Client: The target is a phospholipid/glycerol acyltransferase domain-containing protein from Planctomycetota: MAGSGANESATMPESVRALTGPTASAFAWIGDRSSDVVEHACRVRFTSAGFDSAKFAEGPMILSANHRSLLDTAAIRHALPATIRARTATVGARDFFSPAATDRGVRRLFRTALCAYVVRTYRVCLIGRGDDMGDGVERITGLLQAGWNVILFPEGTRARGATLGRFRMGVAHIARVTHARVLPIWIEGSDGLLPVGGKFINPGPVHVNAGAPMRIGADESNGDFLARMRHEIEALRGS

The starting binder is a nanobody, numbered sequentially rather than by an antibody scheme: QVQLVESGGGLVQPGRSLRLSCAASGYISDDSVRAWYRQAPGKQRELVASIYGDGLALYADSVKGRFTISRDNGKNTVYLQMNSLKPEDTAVYYCNVIYTRYWGQGTQVTVSS

Here is the predicted structure of the unmutated complex.
């Protein structure tokens, strides 16, 4: 009666387990198709440069970009080759993907469903803000070790300035612990189409430009790496 | 604990082929990225090829078109088919699970007349 055999999924990090299997793959496929529909219906034109799959030959990377719009994750995912995109997760704040305490009734139900849909279709790895850095580091490290790229916005959300600095330190810390390279990315135009707080997607172009992968140096401080990373991201502007 | 064992190295003449194998004992996720690196005397270890869990294979420019990486998750084994070998391919070849400490001991490949 009792099943006592070892379960190999029990040794797998939770963050990896949540993203794998036929159900997770089906949601990701649905997400890609719905993103294609929105792109067409809203007349958003995604273009990109610098996302050659060869850059991923030494393993998955931390994909770090300026963050100005809810479209930014979709823009990066659209820029990735399909096989790389299939193994790309987005780091998101747990509180952002939850209904607000003030949401009630039908609004609360709708918000809950929308958040669940976005988390599943965009392969979101949820972490706590600031106080969960150790847990967030473990989750992201497990993803990288299991062949997943992670989208991690080093500036955090601008609407939540209190968390901005912590995300910046977290990116450098993860790069140091994992030895994973960081791919610097500049996203142009997304804030004009769907600014923070906006409800409608305006038509227009979004261009996503990736630079050369970067590795934190053995003698480089986390702060110096973040400054170098910010410089490389900004240098991609207008390219 | 995972142990990786390379085999299939040897001495061959230029233009010939070798097939390297890397068998693993212990659990390795089917999603992990498996890789072959090589280190020639006096040079830094360099990536040769990598293969993702979904079968995506990526290669260094120096071996593209000549080498083929493959994996058999059922046998917990990764292969490197090396065709049209050149003296420049002479090195110790290591297999690795990317972003882990799991490395093989290495197998020597020597391409010489």
């Amino acid at each position: 009666m009792a099943g006592s055999g070892a379960n190999e999924s029990a040794t797998m990090p939770e963050s990896v387990r949540a993203l794998t299997g036929p159900t997770a793959s089906a949601f990701a496929w649905i997400g890609d198709r719905s993103s294609d529909v929105v792109e067409h219906a809203c007349r958003v034109r995604f273009t990109s440069a610098g996302f050659d799959s060869a850059k991923f030959a030494e393993g998955p990377m931390i994909l770090s970009a300026n963050h100005r719009s809810l479209l930014d994750t979709a823009a990066i995912r659209h820029a990735l080759p399909a096989t790389i995109r299939a193994r790309t997760a987005t780091v998101g704040a747990r509180d952002f993907f939850s209904p607000a305490a003030t949401d009630r009734g039908v609004r609360r139900l709708f918000r809950t469903a929308l958040c669940a849909y976005v988390v599943r279709t965009y392969r979101v790895c949820l972490i706590g803000r600031g106080d969960d850095m150790g847990d967030g580091v473990e989750r992201i490290t497990g993803l990288l070790q299991a062949g997943w790229n992670v989208i991690l916005f080093p500036e955090g959300t601008r609407a939540r300035g209190a968390t901005l600095g912590r995300f910046r330190m977290g990116v450098a810390h993860i790069a140091r612990v994992t030895h994973a390279r960081v791919l610097p990315i500049w996203i142009e135009g997304s804030d004009g189409l769907l600014p923070v707080g906006g409800k409608f997607i305006n038509p227009g172009p979004v261009h996503v430009n990736a630079g050369a992968p970067m590795r934190i140096g053995a003698d480089e401080s986390n702060g110096d790496f973040l400054a170098r990373m910010r410089h490389e991201i900004e240098a991609l502007r207008g390219s | 604990q995972v142990q990786l064992v390379e085999s299939g190295g040897g001495l061959v003449q230029p233009g010939r082929s070798l097939r390297l194998s890397c068998a693993a004992s212990g659990y390795i996720s089917d999603d992990s990225v498996r890789a072959w690196y090589r280190q020639a005397p006096g040079k830094q270890r360099e990536l040769v090829a990598s293969i993702y869990g979904d079968g995506l294979a990526l290669y260094a420019d120096s071996v593209k078109g000549r080498f083929t990486i493959s994996r058999d998750n059922g046998k917990n084994t990764v292969y490197l088919q090396m065709n049209s070998l050149k003296p420049e391919d002479t090195a110790v070849y290591y297999c690795n699970v990317i972003y882990t400490r799991y490395w093989g001991q290495g197998t020597q490949v020597t391409v010489s007349s």

How does it sit?

Consultant: The structures and binding effects here are all computed, not measured. In the binder's CDR2, S50 and Y52 hydrogen-bond to the backbone of target A57 and F56, respectively. Binder L47, Y52 and L58 cover the target's F56–P60 stretch, while L56 meets target T83. In CDR1, Y27 touches target E8 and D31 touches target A146. In CDR3, Y99 nestles among target P60, L144, Q145, H179 and A180, hydrogen-bonding to the P60 backbone and, through its own backbone, to Q145.

Client: What would you expect Y27N with D31L to do to binding strength?

Consultant: Probably strengthen it, by prediction. N27 gives up the packing on target E8 and only grazes A10, while L31 rests on target M12 instead of A146. Binder Y99 loses its packing against target Q145. Leucine plausibly suits the nonpolar methionine, but neither substitution is isolated. This mutant becomes the working design.

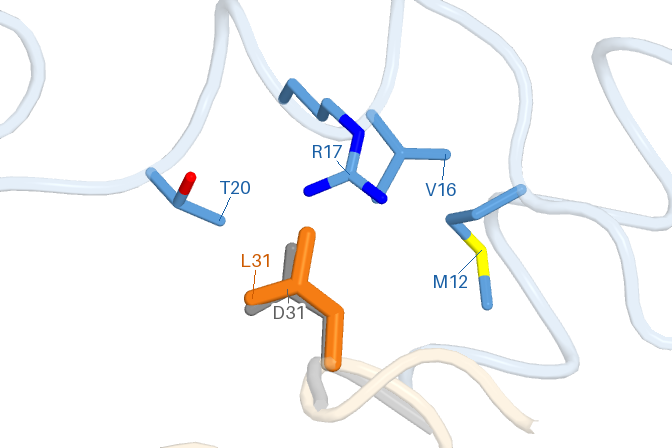
D31L near target M12 and V16, with the old binder laid onto the new pose, the old side chain gray, the new orange and target residues blue. Throughout, dashed lines are the polar contacts of just the one model drawn; the discussion ignores those that don't recur across predictions.

Client: Do S29D, L56V and Y99I improve binding, or are they a liability?

Consultant: They're a large predicted liability. Binder S29 only brushes target M12, but L56 leans on target R87 and Y99 fills the site around target P60. The mutant has no reliable placement, so its contacts can't apportion blame.

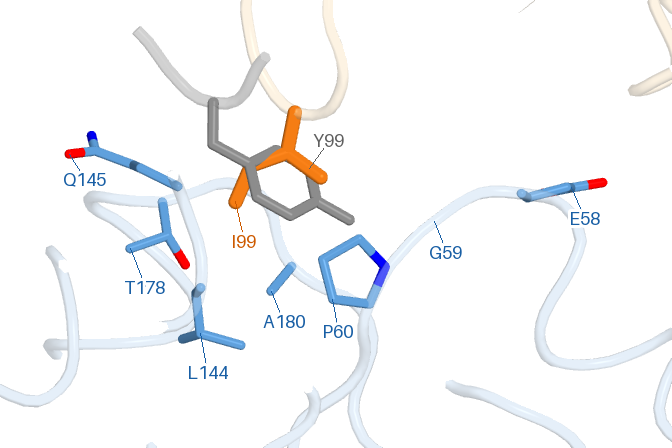
Y99I beside target P60, L144 and Q145.

Client: Does S32P disrupt association with the target?

Consultant: Yes, modelled association is severely disrupted. S32 scarcely reaches target Q145, yet the mutant finds no convincing pose. Contacts don't explain this; proline may distort CDR1 by restricting its backbone.

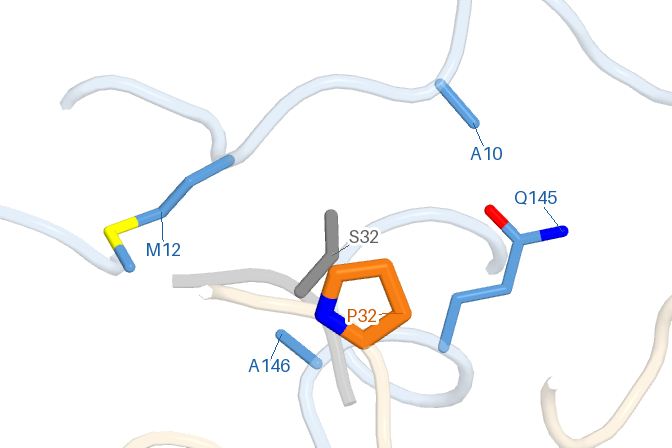
S32P near target M12, Q145 and A146.

Client: What would you expect from D30G, if anything?

Consultant: Stronger predicted binding. D30 has no lasting target contact, and G30 just skims target E8. The pose shifts, and binder D54 replaces L56 in packing against target R87. Glycine's flexibility, or removing a negative charge near E8, may help. The working design takes on G30.

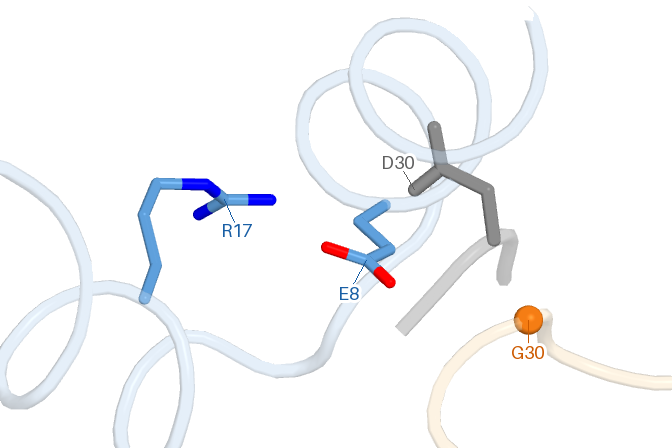
D30G with target E8 and R17.

Client: Is I98Y an improvement or a liability?

Consultant: A serious liability, as computed. I98 lies against target E58, whereas the tyrosine mutant can't be placed confidently. Perhaps the ring is too bulky there.

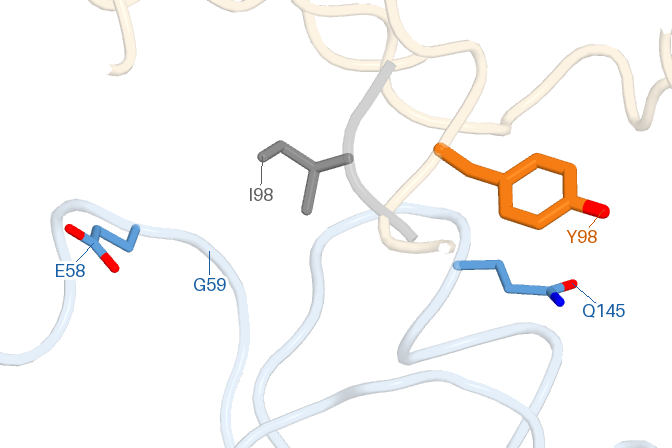
I98Y beside target E58, G59 and Q145.

Client: Do D54Y, I98Y and Y99K disrupt association?

Consultant: Yes, predicted association suffers greatly, with no dependable pose. The mutant removes binder D54's salt bridge to target R87 and puts a charge where Y99 meets nonpolar target P60 and L144. Either could hurt, though I98Y is already damaging alone.

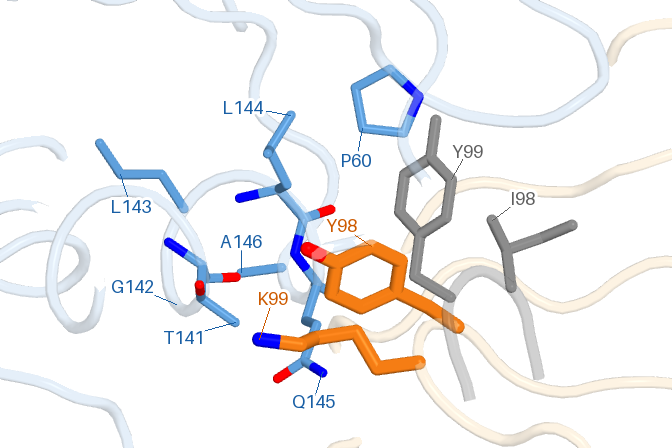
Y99K and I98Y near target P60, L144 and Q145, with the mutant laid onto the earlier design's pose.

Client: What should L56I do to binding strength?

Consultant: Probably weaken it sharply, the prediction says. Both leucine and isoleucine touch target T83, so the contacts offer no explanation. Branching closer to the backbone may fit this part of CDR2 poorly.

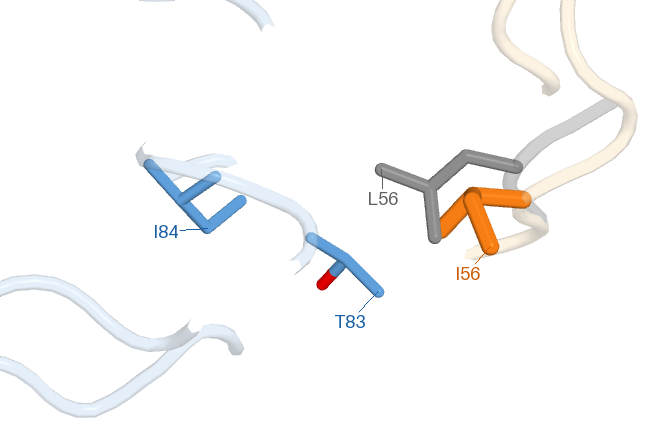
L56I beside target T83 and I84.

Client: Does pairing L31I with L56I help or hinder?

Consultant: It hinders modelled binding badly. In the working design, L31 sits against target M12 and A146, and L56 against target T83; the mutant's placement is uncertain. Since L56I is harmful alone, this says little about L31I.

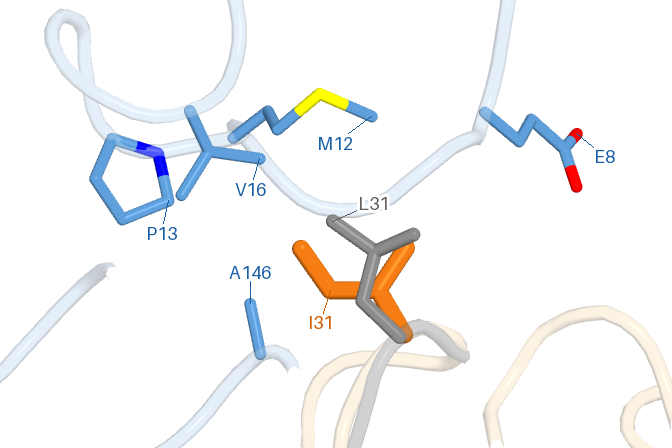
L31I among target E8, M12 and A146.

Client: Do S50N, L56F and Y99E interfere with association?

Consultant: Yes, computed association is far poorer, and no trustworthy pose emerges. The substitutions alter binder S50, bonded to target A57, and L56, resting on target T83. They also bring a carboxylate to Y99's largely nonpolar site, where burial could be costly, but the effects can't be separated.

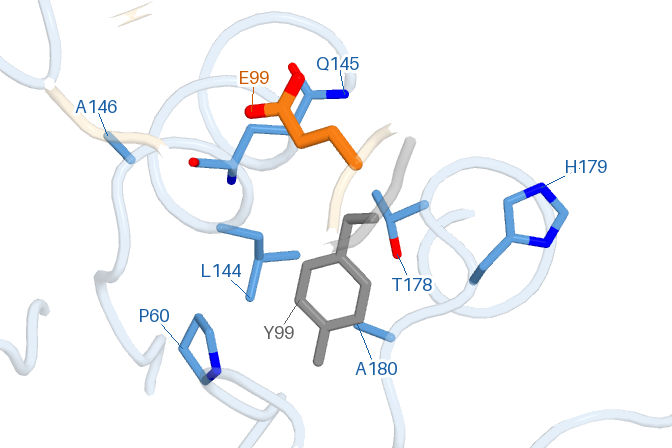
Y99E near target P60, L144 and H179, with the mutant laid onto the earlier design's pose.

Client: How would you expect Y99W to affect binding?

Consultant: I'd expect much weaker binding. Tryptophan still contacts target P60, L144, H179 and A180, but loses the hydrogen bonds to P60 and Q145. Packing on target R87 passes from binder D54 to L56. The larger ring may push the binder's backbone out of position.

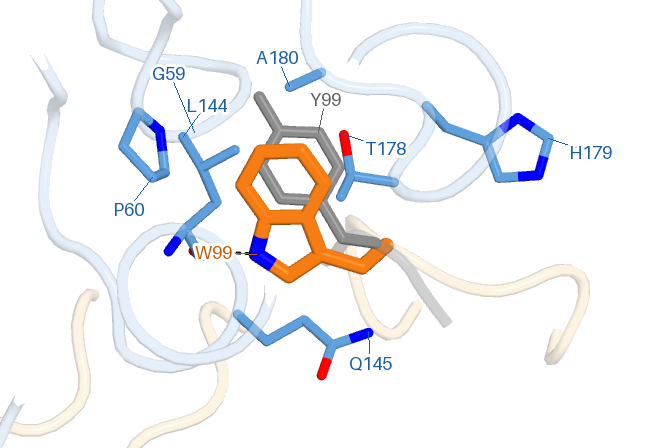
Y99W among target P60, L144, Q145 and H179.

Client: Do N27Y, Y99L and R101G improve binding, or are they a liability?

Consultant: They improve predicted binding. Where N27 has no stable contact, the restored Y27 lies on target E8 and hydrogen-bonds to T11. L99 gives up tyrosine's bond to target P60 and contact with G59, but keeps the remaining packing and the backbone bond to Q145. Neither R101 nor G101 steadily engages the target.

Elsewhere, binder S29 and Y37 gain hydrogen bonds to target E8 and E58, respectively. Binder L56 takes over from D54 in packing on target R87, and Y52 leaves target P60. No single substitution can claim the gain, and all three enter the working design.

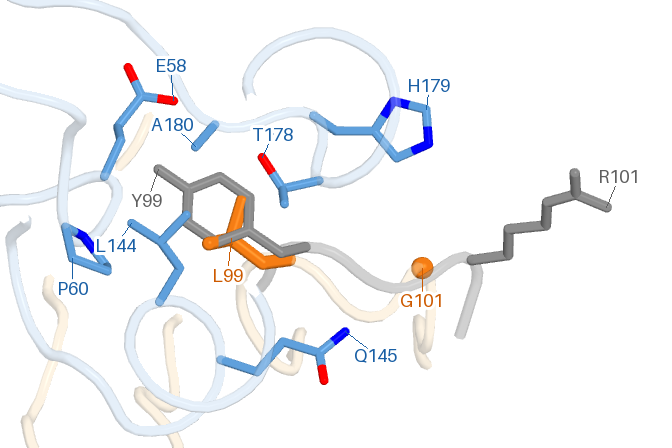
Y99L and R101G with target P60, L144, Q145 and H179.

Client: Do Y27W, V33G and Y52Q disrupt association?

Consultant: Yes, heavily, in the prediction, leaving no credible pose. Binder V33 is only a glancing contact, but Y27 holds target E8 and T11, and Y52 bonds to target F56 while covering G59, R87 and G147. Losing that aromatic surface is one possible cause.

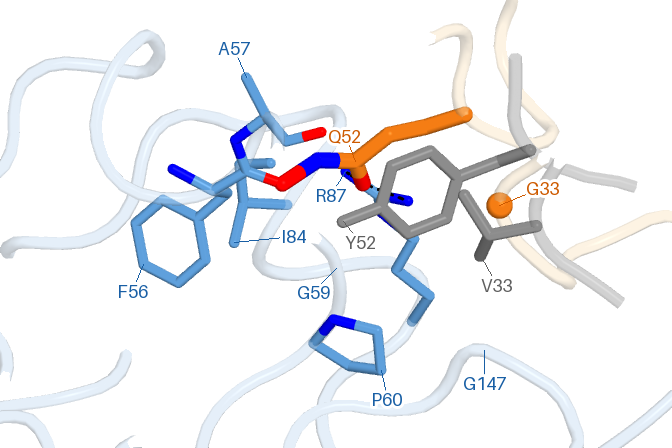
Y52Q and V33G near target F56, G59, R87 and G147.

Client: What would G26W, L31M and Y52S do to binding strength?

Consultant: They're predicted to weaken it greatly. Binder G26 has no regular partner, L31 engages target E8, M12 and A146, and serine is probably too short to replace Y52's ring. Without a reliable mutant pose, the cause stays open.

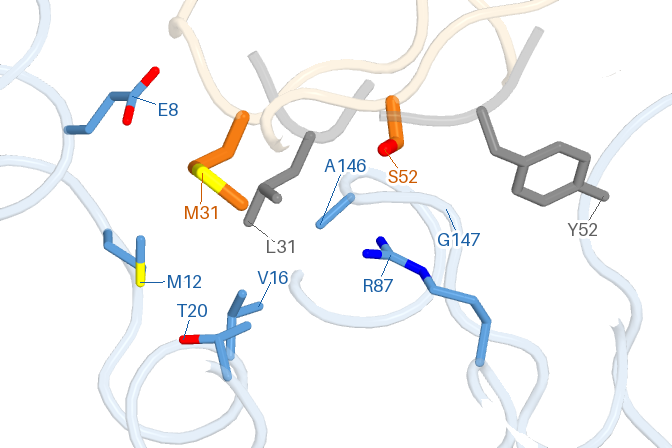
L31M and Y52S near target M12, R87 and A146.

Client: Are L31F, L56M and L99F a benefit or a liability?

Consultant: A major computed liability. Packing persists: F31 meets target E8, M12 and A146, M56 trades target R87 for I84, and F99 keeps leucine's neighbours. However, the backbone bonds from binder 31 to target E8 and from 99 to target Q145 disappear, as does Y37's bond to target E58. The extra bulk may hold these partners apart.

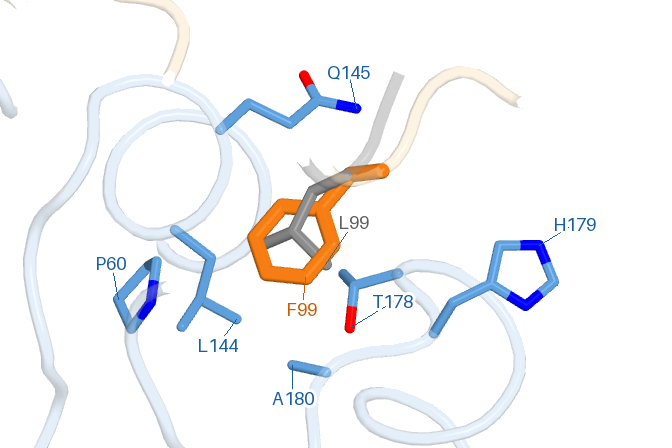
L99F among target P60, L144, H179 and A180.

Client: Does S50R disrupt association?

Consultant: Yes, modelled association is strongly disrupted. Serine bonds to the backbone of target A57, and arginine reaches F56 as well, but the pose shifts. Binder V33 displaces L31 on target A146, and the bonds from S29 to target E8 and Y37 to target E58 vanish. Accommodating the long side chain seems to cost more than it gains.

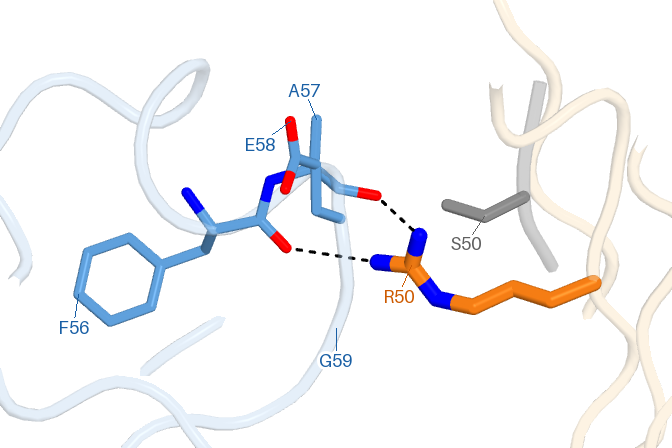
S50R beside target F56, A57 and E58.

Client: Which design comes out best overall?

Consultant: The one carrying D30G, D31L, Y99L and R101G, with Y27 restored. It is predicted to bind far better than the start, through a confidently modelled interface: QVQLVESGGGLVQPGRSLRLSCAASGYISGLSVRAWYRQAPGKQRELVASIYGDGLALYADSVKGRFTISRDNGKNTVYLQMNSLKPEDTAVYYCNVILTGYWGQGTQVTVSS

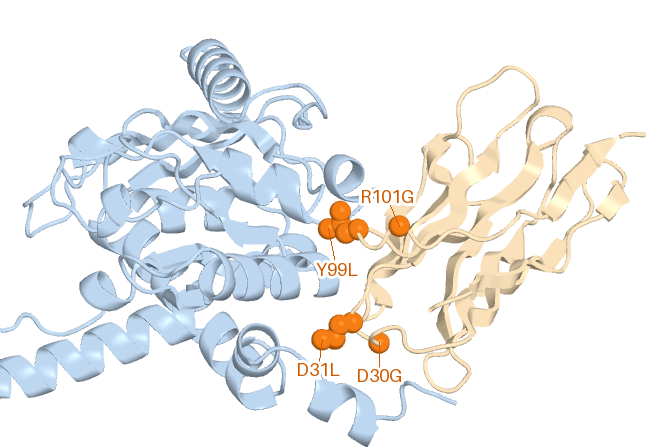
The whole final complex, with the target pale blue, the binder pale orange and side chains that differ from the start as orange spheres.

Client: What does this target want from a binder?

Consultant: The predictions favor a CDR1 that hydrogen-bonds to target E8 through S29 and the backbones of G30 and L31, with Y27 reaching target T11 and leucine at 31 against target M12 and A146.

Along target F56–G59, they favor a small polar S50, tyrosines at 37 and 52, and aliphatic L47, L58 and I98. Acidic D54 pairs with target R87, beside leucine at 56.

At binder 99, they favor a hydrophobic side chain that fits among target P60, L144, H179 and A180 while preserving the backbone bond to Q145, as leucine and tyrosine do.

They argue against P32, R50, I56, Y98 and W99 individually. Charges at 99 and replacements for Y52 also look unfavorable, though they appear only in combinations.